# Editing a minibinder against a Bacillales ferredoxin

Target ferredoxin: MAIYTWVDKETCIACGACGSAAPDIFDYDGDGLAEVFYGGDGNRGVTAIEDDELMNDFQDAQDGCPTDSIKAADKPFSLS

Starting 74-residue minibinder: SEARRKALLRRARTVRMRIIKVAEETGSDEDPELKRLVDEFNDIADDLRDVMPAKKVRMLYDVERDAIRAAVAG

Structure prediction before any mutation:
Amino acid sequence: MAIYTWVDKETCIACGACGSAAPDIFDYDGDGLAEVFYGGDGNRGVTAIEDDELMNDFQDAQDGCPTDSIKAADKPFSLS
Amino acid sequence: SEARRKALLRRARTVRMRIIKVAEETGSDEDPELKRLVDEFNDIADDLRDVMPAKKVRMLYDVERDAIRAAVAG
């Protein structure tokens, strides 16, 4: 099972919760907004996350996002 | 609407960044400017109840409270 994910920076409140829950998936940009860096994704939602331990961390991060800014799908995103 | 939700969240983020800065600089949750900013944040969160689930709005209050505690604790 694979998950593709990106952070909607329009709604992220820079709370730091996702980086604490999933430090191997999320990092922060120069404005403190979260972004997916795993696998060199560049917050595009095109890199598969398949590892079970990372998946647990991801679910914790997504559940803890107060603004639902962490988007996920089972197919790569086509962000225009 | 989604546009209103995004606009309110952008404002909430700006206010939150100011809250954290004031809390860190003063080391206190009693500063008058901090109290004013917290009131503004709470007003925005109340407006968000129209465009977000109540559970997520409650999480937003919790995140802000925890950020202030951490900033004051040093």
């Amino acid at each position: 099972m694979a998950i593709y994910t990106w952070v909607d920076k329009e709604t992220c409140i820079a709370c730091g919760a996702c980086g604490s829950a999933a430090p191997d998936i999320f990092d922060y940009d120069g404005d403190g907004l979260a972004e997916v860096f795993y696998g060199g994704d560049g917050n595009r939602g095109v890199t598969a996350i398949e590892d079970d331990e990372l998946m647990n961390d991801f679910q914790d991060a997504q559940d803890g996002c107060p603004t639902d800014s962490i988007k996920a799908a089972d197919k790569p995103f086509s962000l225009s | 609407s989604e546009a209103r939700r995004k606009a309110l969240l952008r404002r909430a983020r700006t206010v939150r960044m100011r809250i954290i800065k004031v809390a860190e600089e003063t080391g206190s949750d009693e500063d008058p400017e901090l109290k004013r900013l917290v009131d503004e944040f709470n007003d925005i969160a109340d407006d968000l109840r129209d465009v977000m689930p109540a559970k997520k709005v409650r999480m937003l209050y919790d995140v802000e409270r925890d950020a202030i505690r951490a900033a004051v604790a040093g």

The site centred on two stretches of the target, D8 to C15 and Q62 to D68, both mostly loop, with target L33 and K71 alongside. Binder helix 1 lay mainly against the first stretch and helix 3 against the second. All structures and binding outcomes here were computed, and none was measured experimentally.

Each mutant was made from, and compared with, the incumbent, the best design at that point. Residues belong to the binder unless marked as the target's.

## R13M, K56L and L60S

R13 hydrogen-bonded to the backbone of target K9 and C12. K56 bonded to the backbone of target C65 and formed a salt bridge with target D68, while L60 rested on target P66. The variant showed greatly reduced predicted binding. It could not be placed reliably, perhaps because methionine and leucine side chains cannot replace those polar links.

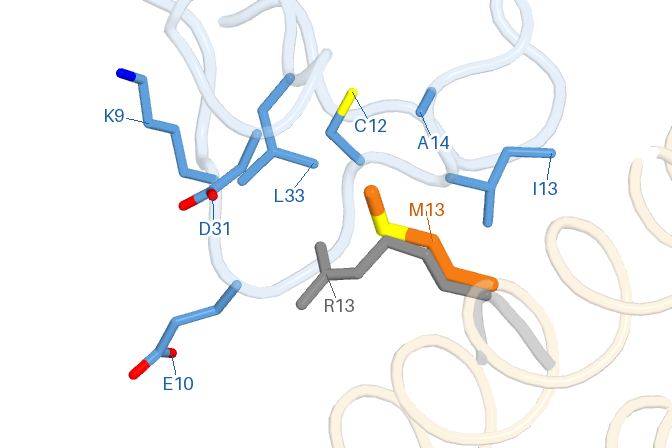
R13M overlaid on the incumbent's pose near target K9, C12 and I13, with the old side chain gray, the new one orange and target residues blue. The close-ups each come from a single predicted structure, whose polar contacts are dashed; the text goes by what most predictions agree on, which may be fewer bonds.

## R11K and R16Y

On helix 1, R11 had no lasting target contact and R16 lay against target I13 and C15. The mutant was expected to bind about as well as the incumbent. Y16 only grazed target I13, A14 and C15, while V63 gained contact with target P66, possibly compensating. Neither edit was kept.

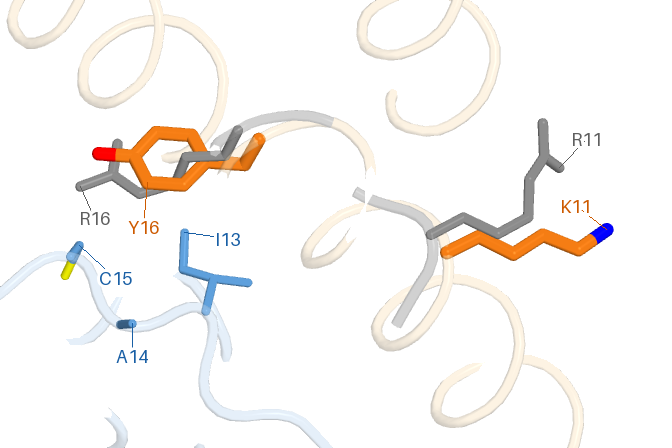
R16Y and R11K, with target I13, A14 and C15.

## L9T and R16I

L9 spanned both stretches by touching target T11 and T67, and R16 met target I13 and C15. The computed verdict was strongly detrimental. No dependable pose emerged. The shorter replacements may have left gaps along helix 1.

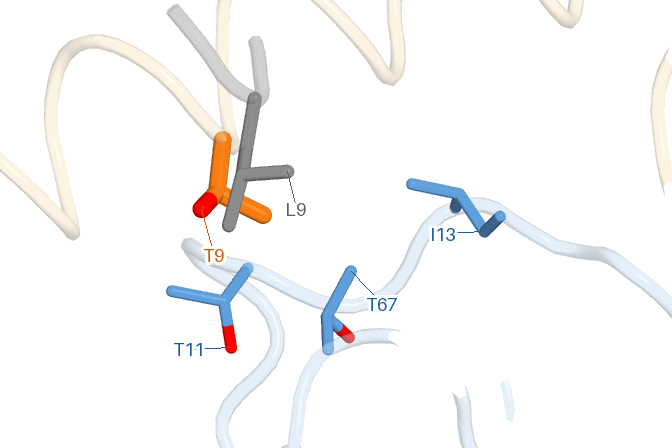
L9T beside target T11, I13 and T67.

## L9I and R49Y

L9 sat against target T11 and T67, whereas R49, on helix 2, made no consistent contact. According to the prediction, these edits made the binder better at holding the target, and the mutant became the incumbent. I9 kept the same partners, Y49 stayed unengaged, and K6 lost its packing against target E10. The contacts did not explain the gain.

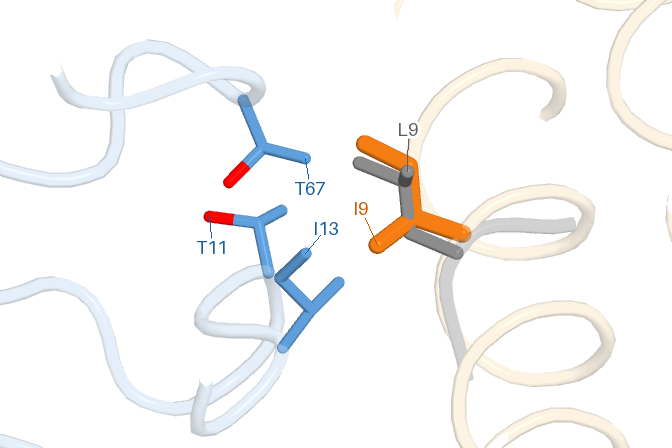
L9I beside target T11, I13 and T67.

## I9L and K56T

I9 touched target T11 and T67, while K56 bonded to the backbone of target D63 and C65 and paired with target D68. Carrying these edits, the binder was predicted to be far weaker than the incumbent. Its placement was uncertain. Leucine at position 9 had been tolerated earlier, so the likelier cause was K56T, which put a short, neutral side chain where a long, positive one had been.

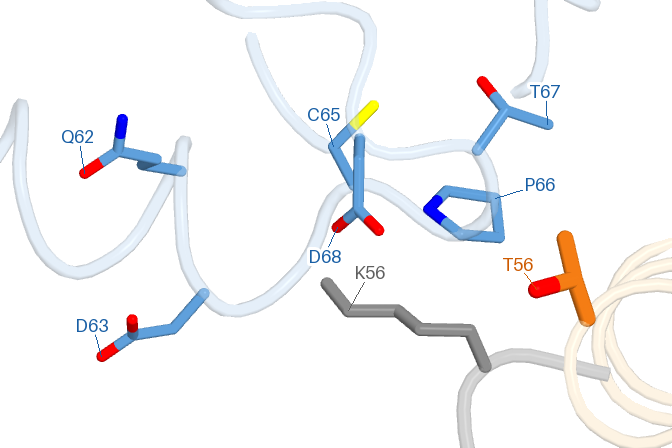
K56T near target D63, C65, P66 and D68.

## A12L and R13Y

A12 had no regular partner. R13 bonded to the backbone of target K9 and C12 and leaned on target I13 and L33. The variant showed improved predicted binding, and both edits were carried forward. Y13 lay against target I13, A14 and L33 and bonded to the backbone of target D31. L12 made no lasting contact, but R16 gained packing against target I13, and V63 against target C15. Broader coverage of this loop may have helped, though neither edit was isolated.

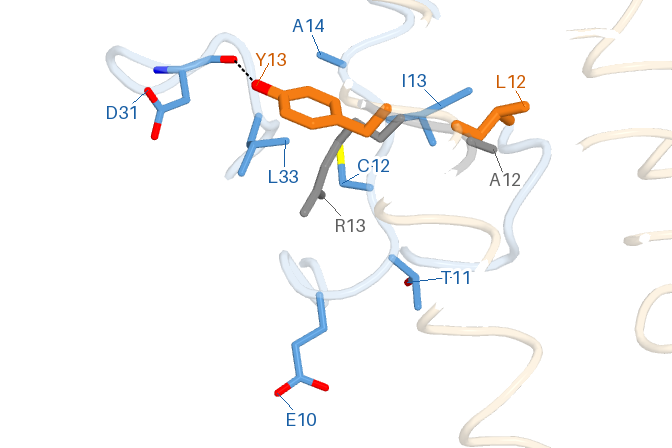
R13Y and A12L near target I13, A14, D31 and L33.

## R5Q, R16N and L60M

R5 bonded to the backbone of target T67, R16 now bonded to that of target I13 and A14, and L60 touched target P66. The mutant was expected to bind far less avidly than the incumbent. No trustworthy complex resulted. Glutamine and asparagine can donate hydrogen bonds, but may have lacked the necessary reach or charge.

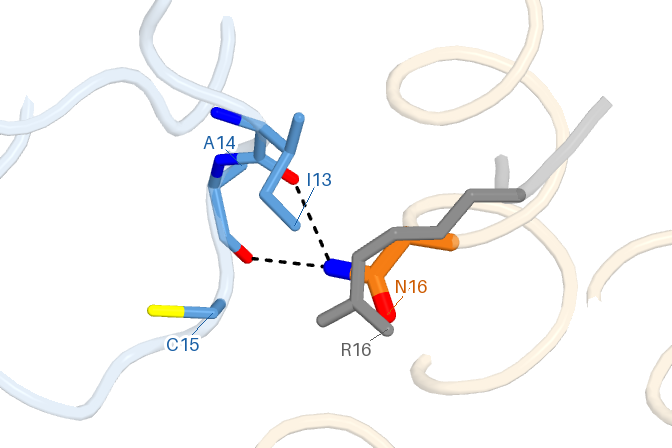
R16N beside target I13, A14 and C15.

## R5K and R16K

Both arginines bonded to target backbone, R5 at target T67 and R16 at target I13 and A14. The predicted effect proved strongly detrimental. K5 lost its hold and K16 kept only the bond to target A14, although R10 picked up backbone bonds to target E10 and C12. Charge was unchanged, which suggested that arginine's broad guanidinium group, with its several hydrogen-bond donors, mattered at one or both positions.

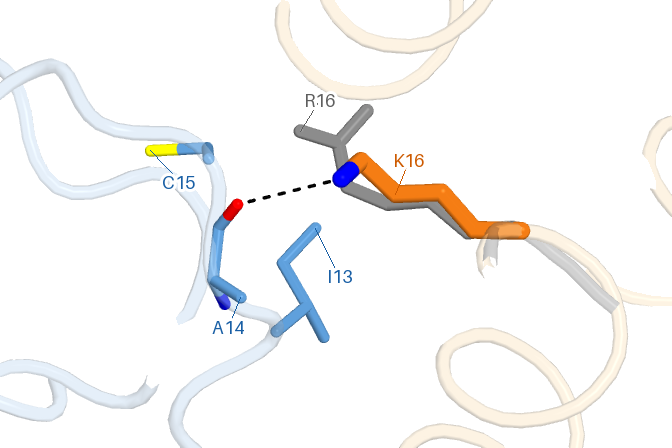
R16K beside target I13, A14 and C15.

## M52F and K56Y

M52, in a binder loop, brushed target P66, and K56 engaged target C65, P66 and D68. According to the prediction, the pair made the binder much worse at holding the target. The pose was unresolved. Tyrosine cannot supply lysine's salt bridge, which plausibly contributed.

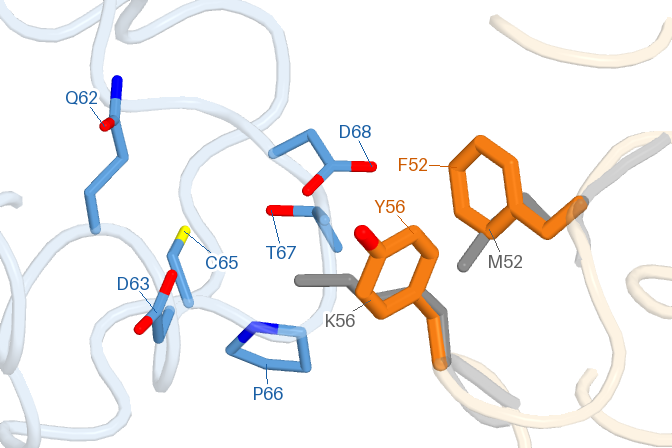
K56Y and M52F overlaid on the incumbent's pose near target C65, P66 and D68.

## Y13A and L60K

Y13 contacted target I13, A14, D31 and L33, and L60 covered target P66. With these edits, the design was modelled as a far weaker binder. It found no reliable placement. Removing the aromatic ring and putting a charge beside the nonpolar proline could each have cost packing.

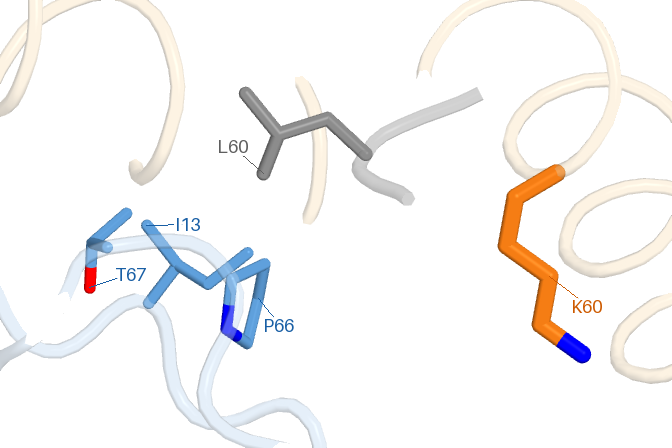
L60K overlaid on the incumbent's pose near target I13, P66 and T67.

## K56Y and L60M

K56 and L60, a turn apart on helix 3, both touched target P66, and K56 also held target C65 and D68. The variant showed sharply reduced predicted binding. Its contacts could not be assigned. A second loss involving K56Y pointed towards the lysine, without clearing L60M.

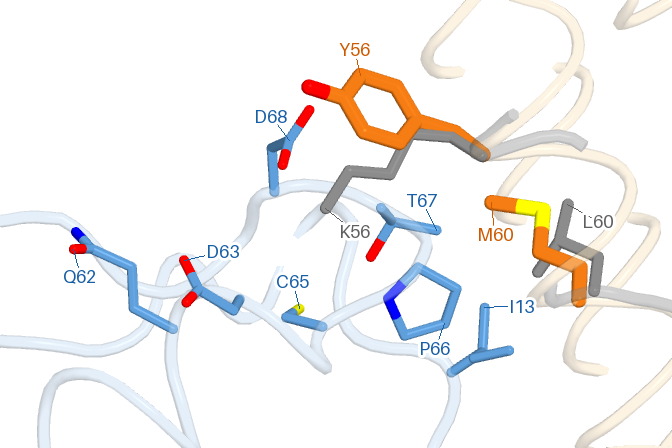
K56Y and L60M overlaid on the incumbent's pose near target C65, P66 and D68.

## K56L, M59I and L60M

All three original residues gathered around target P66, with M59 also reaching target G64 and K56 pairing with target D68. The mutant was expected to bind much less avidly than the incumbent. No clear binding mode emerged. An entirely nonpolar trio probably suited the target's backbone oxygens and carboxylate poorly.

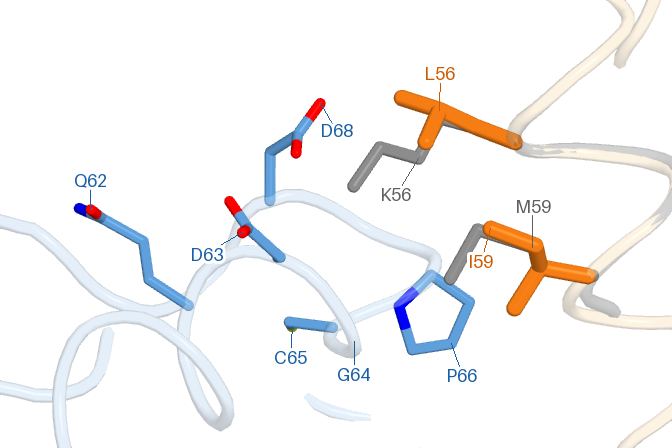
K56L and M59I overlaid on the incumbent's pose near target G64, P66 and D68.

## Y13R, E24R and E64R

Y13 lay on target I13, A14 and L33 and bonded to target D31. E24 on helix 1 and E64 on helix 3 had no stable target partners. The computed verdict was beneficial, and this mutant became the incumbent. R13 recovered its backbone bonds to target K9 and C12 and touched target I13, while R24 and R64 stayed unengaged. Every edit made the binder more positive, which may have suited this acidic target, so the gain could not be assigned to R13 alone.

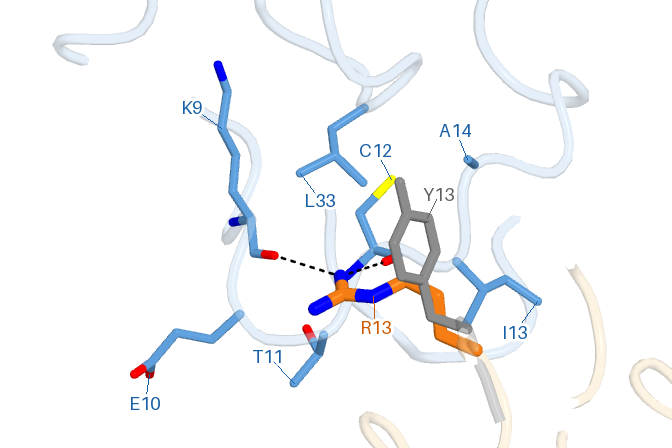
Y13R near target K9, C12, I13 and L33.

## R13D and L60M

R13 bonded to the backbone of target K9 and C12, and L60 met target P66. According to the prediction, these edits left the binder far worse at holding the target. It could not be positioned with confidence. Aspartate's carboxylate cannot donate those bonds and may have been repelled by the target, though L60M could also have contributed.

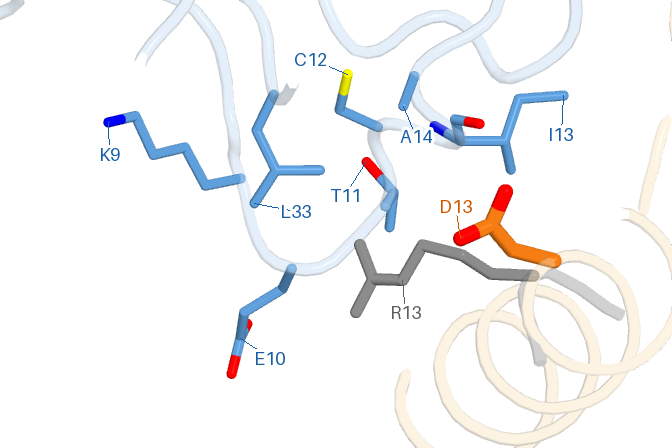
R13D overlaid on the incumbent's pose near target K9, E10, C12 and I13.

## L12A and R16F

L12 by now rested on target I13, while R16 bonded to the backbone of target I13 and A14 and touched target C15. Carrying both edits, the binder was predicted to be weaker than the incumbent. A12 lost its contact, and F16 retained only target C15. Lost packing, lost hydrogen bonds or both were probably responsible. The earlier, tolerated R16Y had replaced an arginine that was not yet making those bonds.

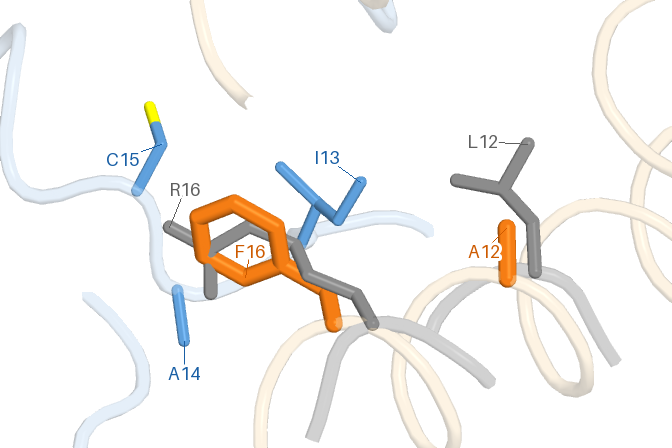
R16F and L12A beside target I13, A14 and C15.

## I9R and M52V

I9 sat against target T11 and T67, and M52 skimmed target P66 and T67. The variant showed heavily reduced binding in the prediction. Its position on the target was uncertain. A long, charged arginine may have fitted badly where leucine and isoleucine had nestled against the threonines.

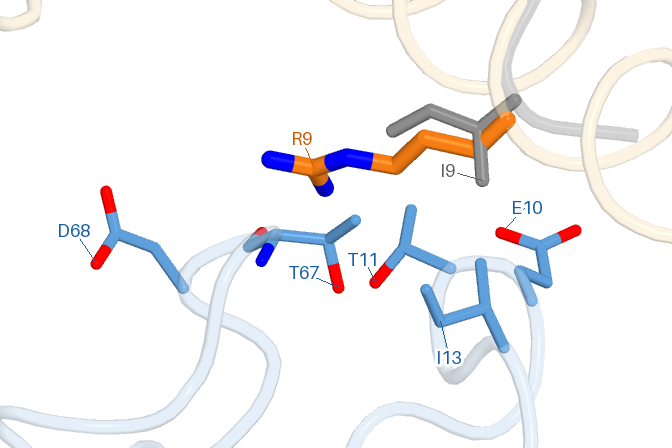
I9R overlaid on the incumbent's pose near target T11, I13 and T67.

## L12H, R13K and L60F

L12 and R13 both touched target I13, R13 also bonded to target K9 and C12, and L60 lay on target P66. The mutant was expected to bind far less avidly than the incumbent. No convincing pose was found. Lysine's charge did not rescue this combination, and the new rings may have disturbed packing.

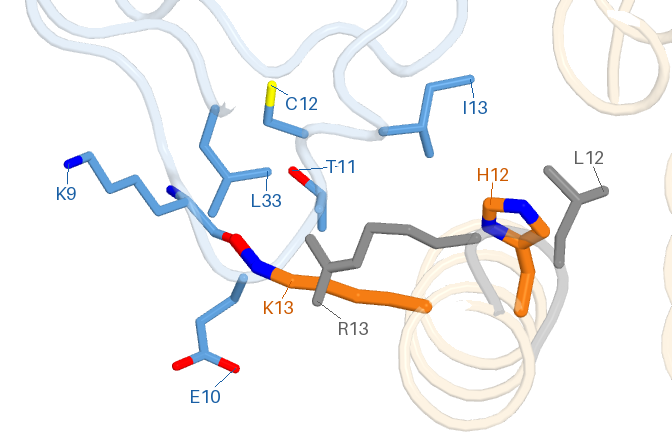
R13K and L12H near target K9, C12 and I13.

## K6L, R16I and V63A

K6 formed a salt bridge with target E10 and touched target T11. R16 held target I13, A14 and C15, and V63 grazed target I13, C15 and P66. The computed verdict was severely detrimental. L6 and A63 made only glancing contacts, and I16 touched target I13 without hydrogen bonding. R5 also lost its bond to target T67, and K56 its packing against target D68, suggesting that the interface had loosened beyond the edited positions.

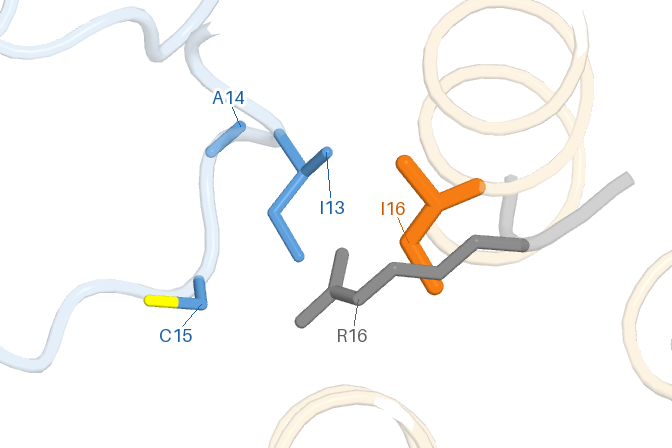
R16I beside target I13, A14 and C15.

## L9I, A12L, E24R, R49Y and E64R together

The best design overall was: SEARRKALIRRLRTVRMRIIKVARETGSDEDPELKRLVDEFNDIADDLYDVMPAKKVRMLYDVRRDAIRAAVAG

It came from the Y13R, E24R and E64R mutant, which returned position 13 to its starting arginine. Its predicted binding was far better than the starting design's, and its interface was modelled with confidence.

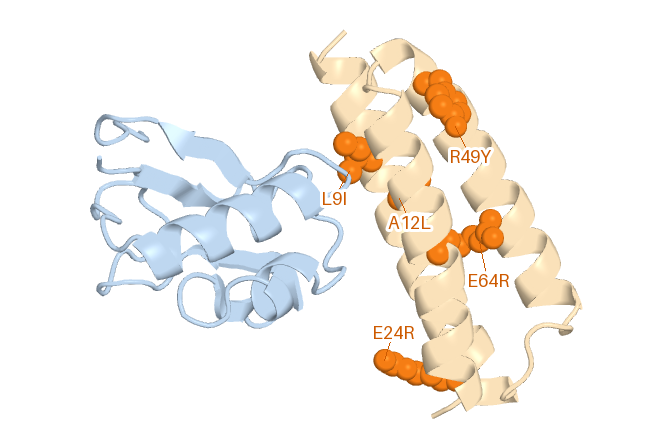
The whole final complex, with the target pale blue, the binder pale orange and side chains that differ from the start as orange spheres.

## What the target wanted from a binder

The predictions favored long, positive side chains that reached the target's loop backbone and acidic groups. Arginines at 5, 13 and 16 supplied backbone hydrogen bonds, K6 paired with target E10, and K56 combined backbone bonds with a salt bridge to target D68. Tyrosine was also workable at 13 and, in the starting design, at 16.

Among these polar anchors, the predictions favored aliphatic packing: isoleucine or leucine at 9 against target T11 and T67, leucine at 12 against target I13, and M59 and L60 around target P66. Extra positive charge outside the contact patch may also have helped.

The changes to avoid, by prediction, were replacing K56 or L60, putting threonine or arginine at 9, putting small or acidic residues at 13, and treating lysine as a substitute for an interface arginine. Every mutant carried several edits, so these preferences remained inferences from combinations.